Mutating a minibinder against a bacterial stress-response A/B barrel domain-containing protein

Target sequence: MIHNVYFWLKPDLSAEQRATFEAELQQLIKIDYLALAFAGKPADTEKRPVTDHSFSYSIVLKFKNMADHEFYQKDCPQHKRFVDTCKTFWERVVVYDTAALA

Starting binder: QSVFERYEDEFREVFEEARGREVSDREFERFARRVERALRREGLEHKKRDALIYGLQYARSKGLISDETFHRLLRRLRARLSR

This is the structural model for those sequences.
């Protein structure tokens, strides 16, 4: 299962606040039970009608199973730290949780 | 320095004894009581949930328990804390 999140940060954040958000993302993707973890910014790809570069940051987390996803959401201290530290920094969040076709 | 770092060897010892088999309710309870006792000595009883969860994560990360055992013990931990 892929947990993909897009963050739109408040436009008035300081450079230090943005650096804090990035540092917290770097700690979040170090969670060792994740099958895959990636964090980044909009890539410098061609602007097309179907391309949305408006987000500030994105993460892609792959869980081996739904039990690890539940642990992440409900009990994982690294996730709790991220939310507690960073939730006042974003104005919009969109989550796409995707199950494999097969 | 965190409490679980100070007691890392004790947490590891409990799970090393169970390596390769199902961790019993008694072994899990012994682990939980050791963490609680250490927190009480430090005045950190309010961090019991976090400390127990970190201990289970540590055991899984070191290969001392399987993913299946981790989630089973996590369910027992949730029941213990749901008071």
């Amino acid at each position: 299962m892929i947990h993909n999140v897009y963050f739109w940060l408040k436009p008035d954040l300081s450079a230090e606040q943005r650096a804090t958000f990035e540092a917290e993302l770097q700690q979040l993707i170090k969670i060792d039970y994740l099958a895959l973890a990636f964090a980044g910014k909009p890539a410098d790809t061609e602007k097309r009608p179907v391309t949305d570069h408006s987000f500030s940051y994105s993460i892609v987390l792959k869980f081996k199973n739904m039990a690890d996803h539940e642990f992440y959401q409900k009990d994982c201290p690294q996730h709790k730290r991220f939310v507690d530290t960073c939730k006042t920094f974003w104005e919009r969040v969109v989550v796409y949780d995707t199950a494999a076709l097969a | 320095q965190s409490v679980f770092e100070r007691y890392e060897d004790e947490f590891r010892e409990v799970f090393e004894e169970a390596r390769g088999r199902e961790v019993s309710d008694r072994e899990f309870e012994r682990f939980a009581r050791r963490v609680e006792r250490a927190l009480r000595r430090e005045g950190l009883e309010h961090k019991k949930r976090d400390a127990l969860i970190y201990g289970l994560q540590y055991a899984r990360s070191k290969g001392l328990i399987s993913d299946e055992t981790f989630h089973r013990l996590l369910r027992r931990l949730r029941a213990r804390l749901s008071r």

Every structure and every effect on binding described here is a computer prediction, not a measurement.

1. What would you expect if R49I and S61D were applied to the starting binder? Expect much weaker binding, with no reliable bound structure. In binder helix 3, R49 forms a salt bridge with target D75 and a hydrogen bond to the backbone of target K74; isoleucine can make neither. S61 grazes target D32, which might repel an aspartate. The starting binder remains the template, meaning the best design so far.

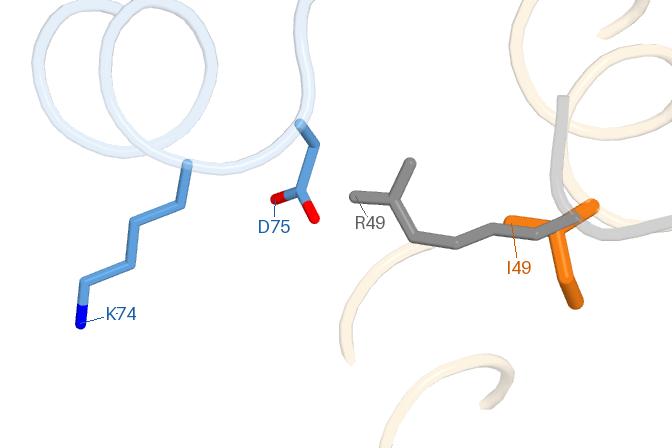
R49I near target K74 and D75, overlaid on the earlier pose, with the old side chain gray, the new one orange and target residues blue. In every panel, a dashed line is a polar contact in that particular model; a bond that most other predictions lack is treated as absent in the text.

2. If R19M and E42W were the only differences from the template, would binding remain the same? No, it is predicted to increase greatly. Position 19, in helix 1, makes no lasting target contact either way. E42, in helix 2, makes none either, but W42 nestles against target Q27, L28, K30, I31 and Q78, with a backbone hydrogen bond to target R81. Binder R41 and L44 also engage, while R49, I53 and Y54 shed some contacts. Burying the broad tryptophan ring probably explains the gain, although neither mutation is tried alone. This design becomes the template.

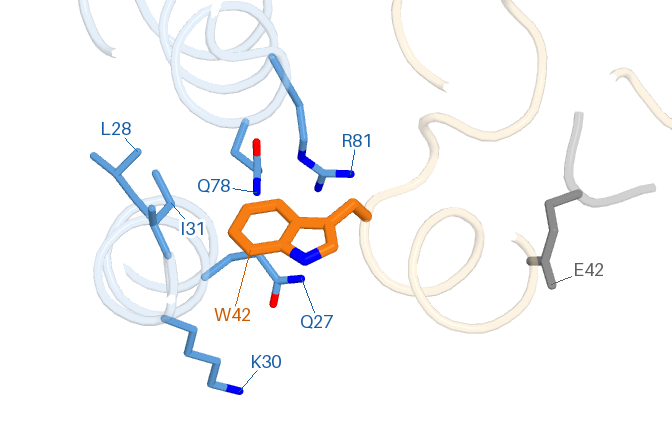
E42W among target Q27, L28, K30, I31, Q78 and R81, with the old binder overlaid on the new pose.

3. How would D50E and Q57V change the interaction with the target? They are predicted to weaken it sharply, leaving the binder's placement uncertain. In helix 3, D50 rests against target P77, while Q57 hydrogen-bonds to target D32 and Q78 and touches Y33. Valine cannot supply those bonds, and the longer glutamate may fit poorly beside the proline. The template stands.

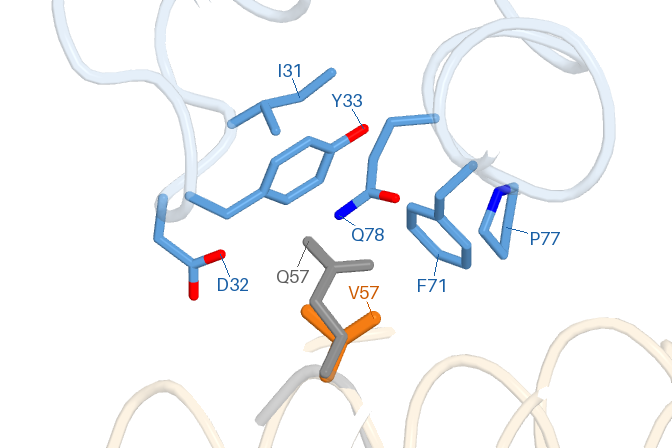
Q57V with target I31, D32, Y33, F71, P77 and Q78.

4. Identify the impact of W42Q and R49K on binding strength. Predicted strength falls steeply, and no dependable complex emerges. Glutamine lacks the ring that W42 spreads across target L28, I31 and their neighbors. Lysine keeps the charge R49 offers target D75, but with less reach. Either could be responsible, and neither is kept.

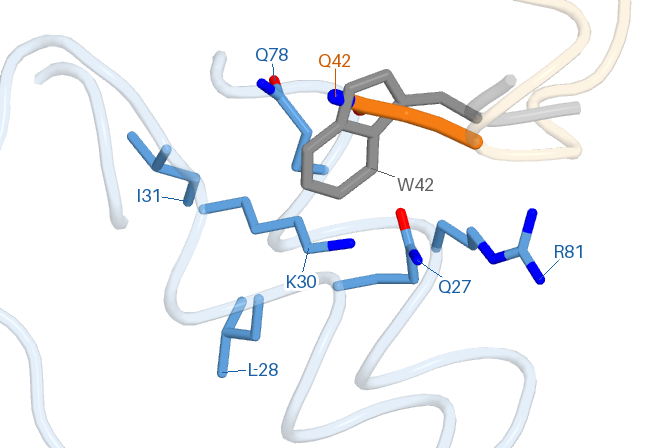
W42Q with target Q27, L28, K30, I31, Q78 and R81.

5. Could you tell me whether I53A and Q57K improve affinity? No, predicted affinity drops heavily, and the model cannot settle on a complex. I53, in helix 3, makes hydrophobic contact with target F71 and P77, which a small alanine would probably give up. Lysine at 57 can donate hydrogen bonds but, unlike glutamine, cannot accept them. The template is unchanged.

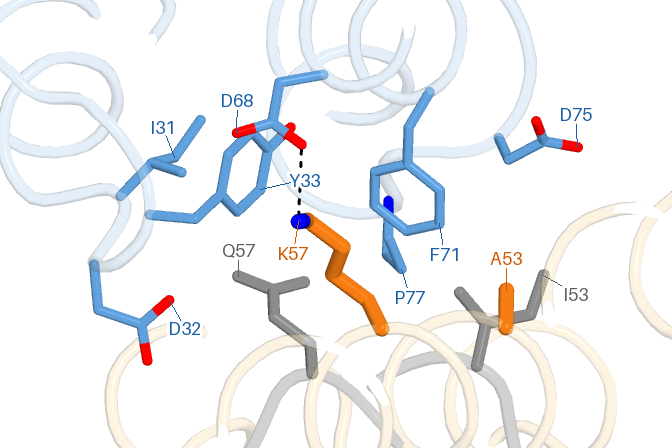
Q57K and I53A with target D32, Y33, F71, D75 and P77.

6. Give me a call on W42Y and H71Y: keep, cut or indifferent? Cut; predicted binding worsens. Y42 retains target Q27, Q78 and the backbone bond to R81, but lets go of L28, K30 and I31. Binder R41 also loses its backbone bond to target Q27. In helix 4, Y71 preserves the histidine's contact with target A67 and hydrogen bond to D68, adding backbone bonds to both and contact with target F71. The smaller ring at 42 therefore seems the likelier cause.

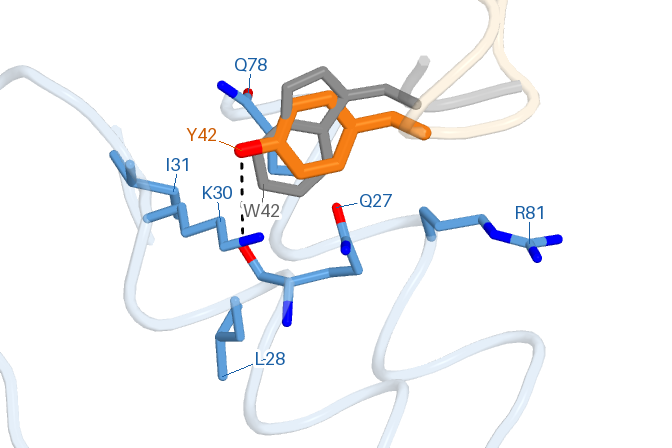
W42Y with target Q27, L28, K30, I31, Q78 and R81.

7. What would you expect from Y54A together with D67E? Expect far weaker binding, with no trustworthy docking. Y54, in helix 3, leans on target Q78, and alanine removes its ring. D67, in helix 4, pairs with target K64; glutamate preserves the charge but may shift it out of place. Both mutations are dropped.

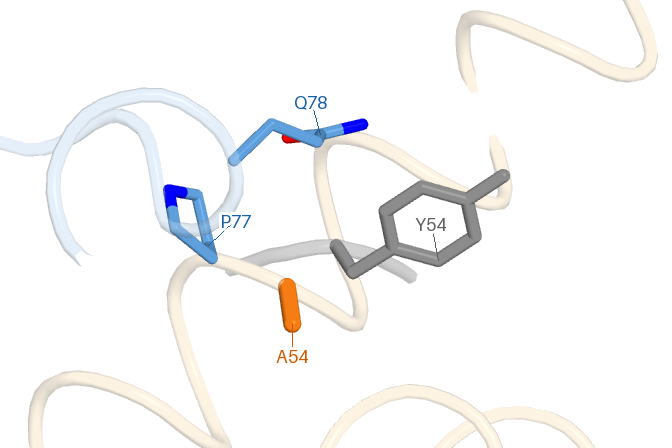
Y54A with target P77 and Q78.

8. If only L44W and R78K were changed, would binding stay the same? No, it is predicted to decrease greatly. L44, in the loop after helix 2, touches target P77 and Q78, whereas W44 keeps only P77. Binder W42 also loses target L28 and K30, and R41 its bond to target Q27. In helix 4, K78 maintains the arginine's salt bridge with target D75. This suggests that bulk at 44 unseats the neighboring tryptophan. The template stays.

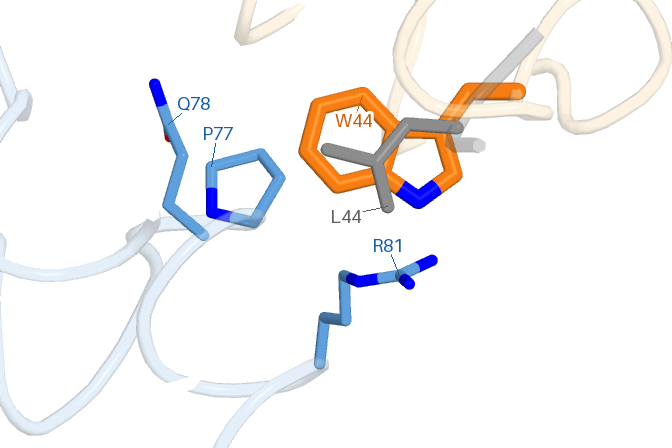
L44W with target P77, Q78 and R81.

9. How would I53N and R60L change the interaction? They would weaken it severely in the model, which finds no convincing arrangement. Asparagine puts a polar group where I53 meets the nonpolar target F71 and P77. R60, in helix 3, lies against target Y33 and forms a salt bridge with D68, though close to the like-charged K64. Leucine would remove that repulsion but also the bridge. Neither is carried forward.

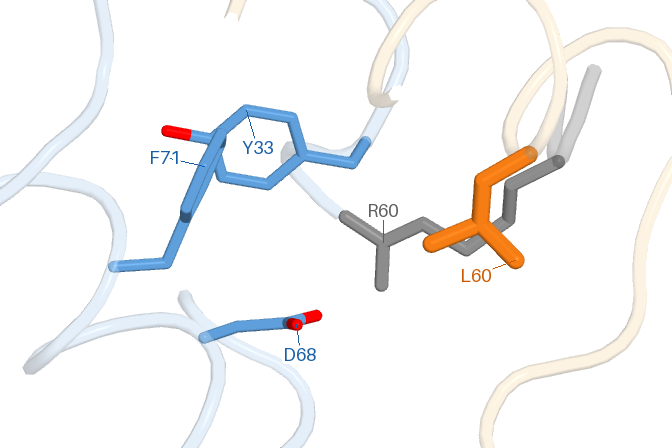
R60L near target Y33, D68 and F71, overlaid on the earlier pose.

10. Identify the impact of Y54H and R60Q on binding strength. Computed strength decreases greatly, and the bound position is unresolved. Histidine offers target Q78 a smaller ring than Y54 does. Glutamine at 60 is polar but, like leucine, has no charge to pair with target D68, which may matter in both designs. The template holds.

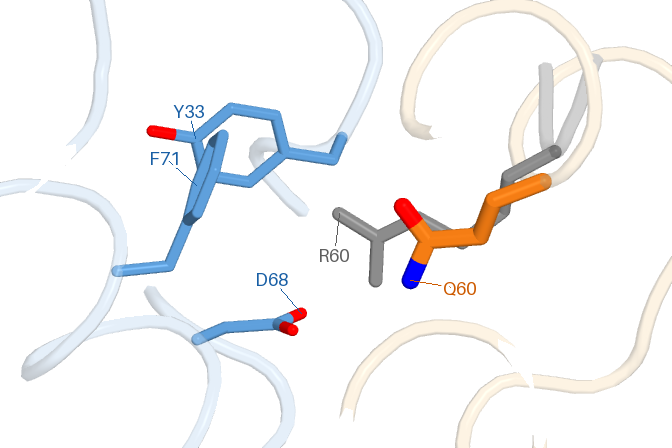
R60Q with target Y33, D68 and F71.

11. Do L44S and Q57Y improve affinity for the target? No, predicted affinity drops a long way. S44 gives up target P77 and Q78 and only brushes K80. Y57 keeps the hydrogen bond to target Q78 and contact with Y33, loses the bond to D32, and adds contact with F71 and P77. Binder W42 again loses target L28 and K30, and R41 its bond to target Q27. With both a larger and a smaller residue at 44 accompanying this loss, leucine may help seat W42. The design is set aside.

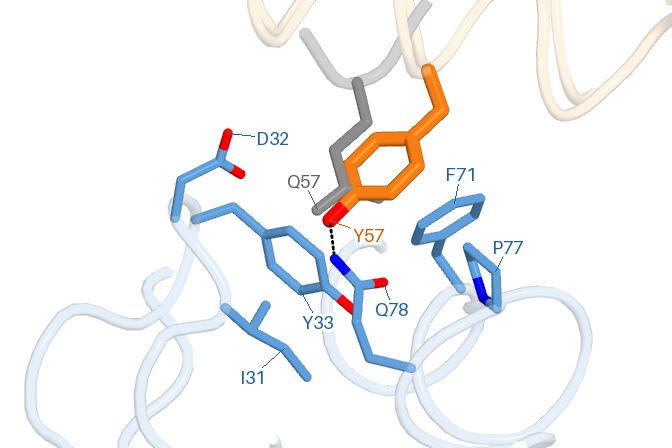
Q57Y with target I31, D32, Y33, F71, P77 and Q78.

12. What is your call on E36K and L74M: keep, cut or indifferent? Keep; predicted binding improves. Position 36, in helix 2, has no persistent target contact before or after. In helix 4, L74 touches target F71, and the longer, flexible M74 reaches target D75 as well, while binder S61 loses a hydrogen bond to target D32. Methionine may fill the space better, but an indirect effect of the charge reversal at 36 cannot be excluded. This design is the new template.

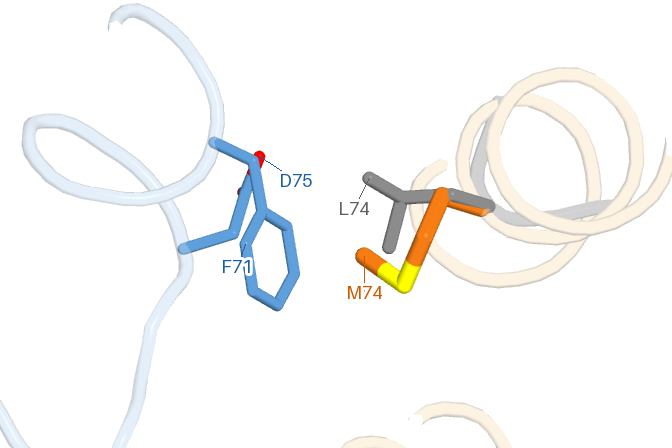
L74M with target F71 and D75.

13. What would you expect if S61R and F70W were applied? Expect a large loss of binding, with no credible placement on the target. S61 sits against target D32, and although arginine could complement that charge, it needs much more room. F70, in helix 4, meets target F71, where tryptophan also adds bulk. Crowding at either site is plausible, and the template is retained.

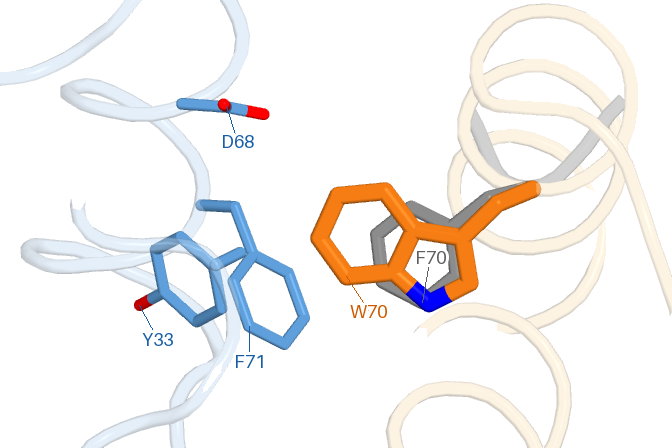
F70W with target Y33, D68 and F71.

14. With L44T and D50Y as the only differences, would binding remain the same? No, it is predicted to fall sharply, leaving the complex ill defined. L44 now touches target P77, Q78 and R81, a span that the shorter, polar threonine is unlikely to cover. Tyrosine at 50, like glutamate earlier, may be too long for the spot beside target P77. Neither mutation stays.

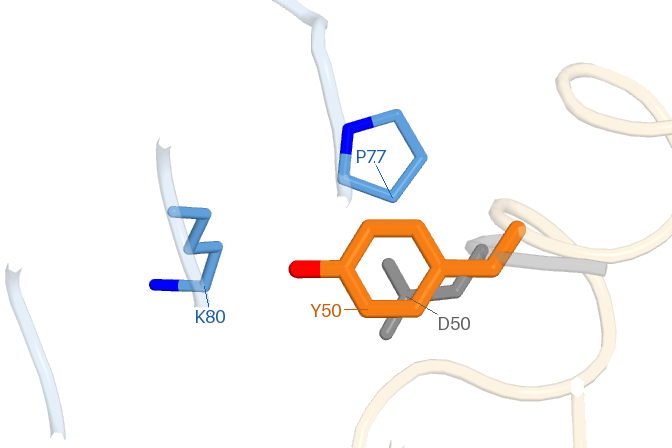
D50Y with target P77 and K80.

15. How would W42S and Q57Y change the interaction? They are predicted to weaken it drastically, and no bound arrangement is reliable. Serine removes the ring that covers target L28, K30 and I31. Q57 now lies against target Y33 and F71 and hydrogen-bonds to Q78. Tyrosine at 57 still allows a modelled complex in design 11, so losing W42 probably contributes here. The template is unaltered.

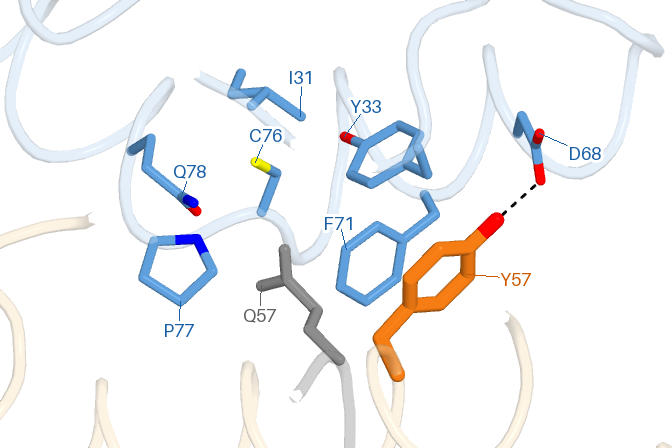
Q57Y with target I31, Y33, F71, P77 and Q78.

16. Identify the impact of L44N and M74K on binding strength. Predicted strength decreases greatly, without a clear docking position. Asparagine makes the leucine's contact with target P77, Q78 and R81 more polar. Lysine at 74 might pair with target D75, but it would also bring a charge against target F71, where methionine offers a nonpolar surface. Both are discarded.

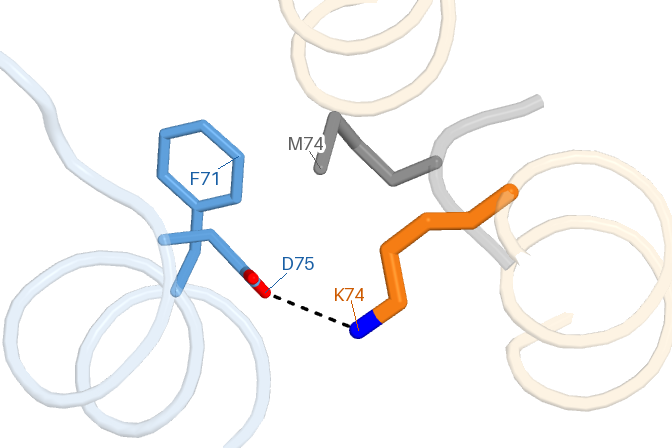
M74K with target F71 and D75.

17. Can you say whether R60H and H71I improve affinity? No, computed affinity drops steeply, and the binder's location becomes doubtful. Both original residues engage target D68, R60 by a salt bridge and H71 by a hydrogen bond. Histidine at 60 is shorter and mostly uncharged, and isoleucine's side chain cannot hydrogen-bond, so the aspartate probably loses both partners. The template remains.

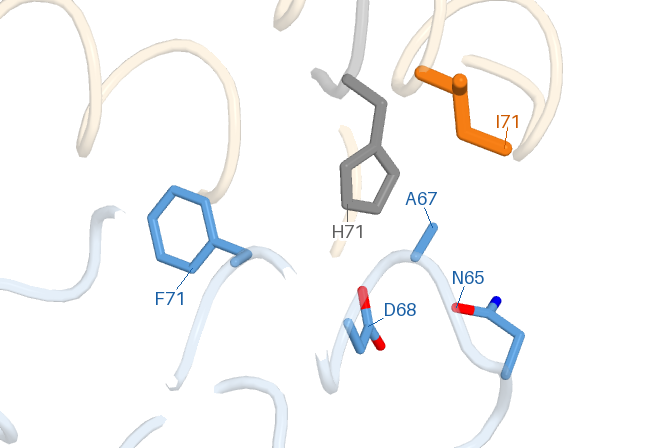
H71I with target N65, A67, D68 and F71.

18. Give me a call on R49V and R78F: keep, cut or indifferent? Cut; predicted binding is far worse, with no secure fit to the target. The two arginines form salt bridges with target D75 from helices 3 and 4. Valine and phenylalanine can supply neither, which likely leaves that charge unpaired beside nonpolar groups.

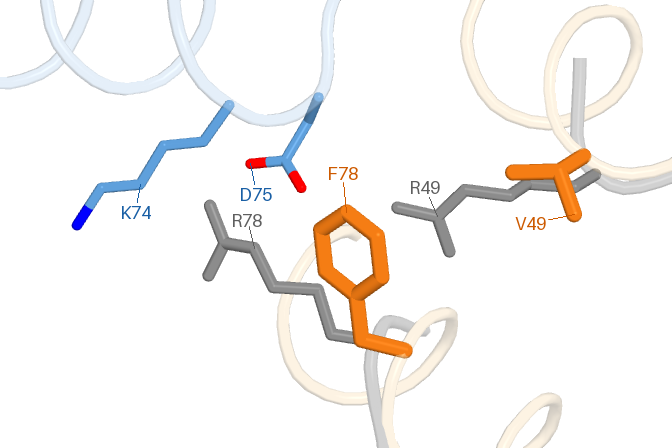
R78F and R49V near target K74 and D75, overlaid on the earlier pose.

The best binder overall is design 12, carrying R19M, E36K, E42W and L74M. Its interface is modelled with confidence, and it is predicted to bind far better than the starting binder.

Final binder: QSVFERYEDEFREVFEEAMGREVSDREFERFARRVKRALRRWGLEHKKRDALIYGLQYARSKGLISDETFHRLMRRLRARLSR

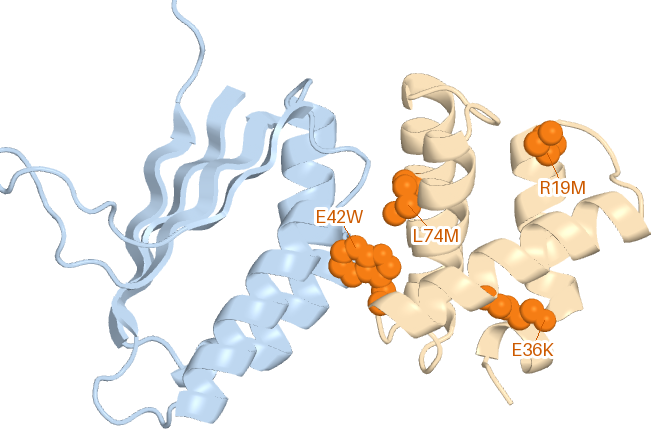
The whole final complex, with the target pale blue, the binder pale orange and side chains that differ from the start as orange spheres.

Because the mutations come in pairs, lessons about single positions are inferences. The predictions favor a large aromatic residue at binder position 42, tryptophan among those tried, against target Q27, L28, K30, I31 and Q78, supported by leucine at 44. Around target F71 and P77, they favor the binder's nonpolar I53, F70 and M74, with a compact D50 at the edge. Binder Y54 rests against target Q78, and Q57 hydrogen-bonds to it.

The favored designs also match the target's charges: binder R49 and R78 with target D75, binder R60 and the hydrogen-bonding H71 with target D68, and binder D67 with target K64. The predictions argue against shrinking 42, replacing leucine at 44, making 53 small or polar, and removing the partners of target D68 and D75. Extra bulk at 50, 61 or 70 appears only in designs predicted to bind much more weakly.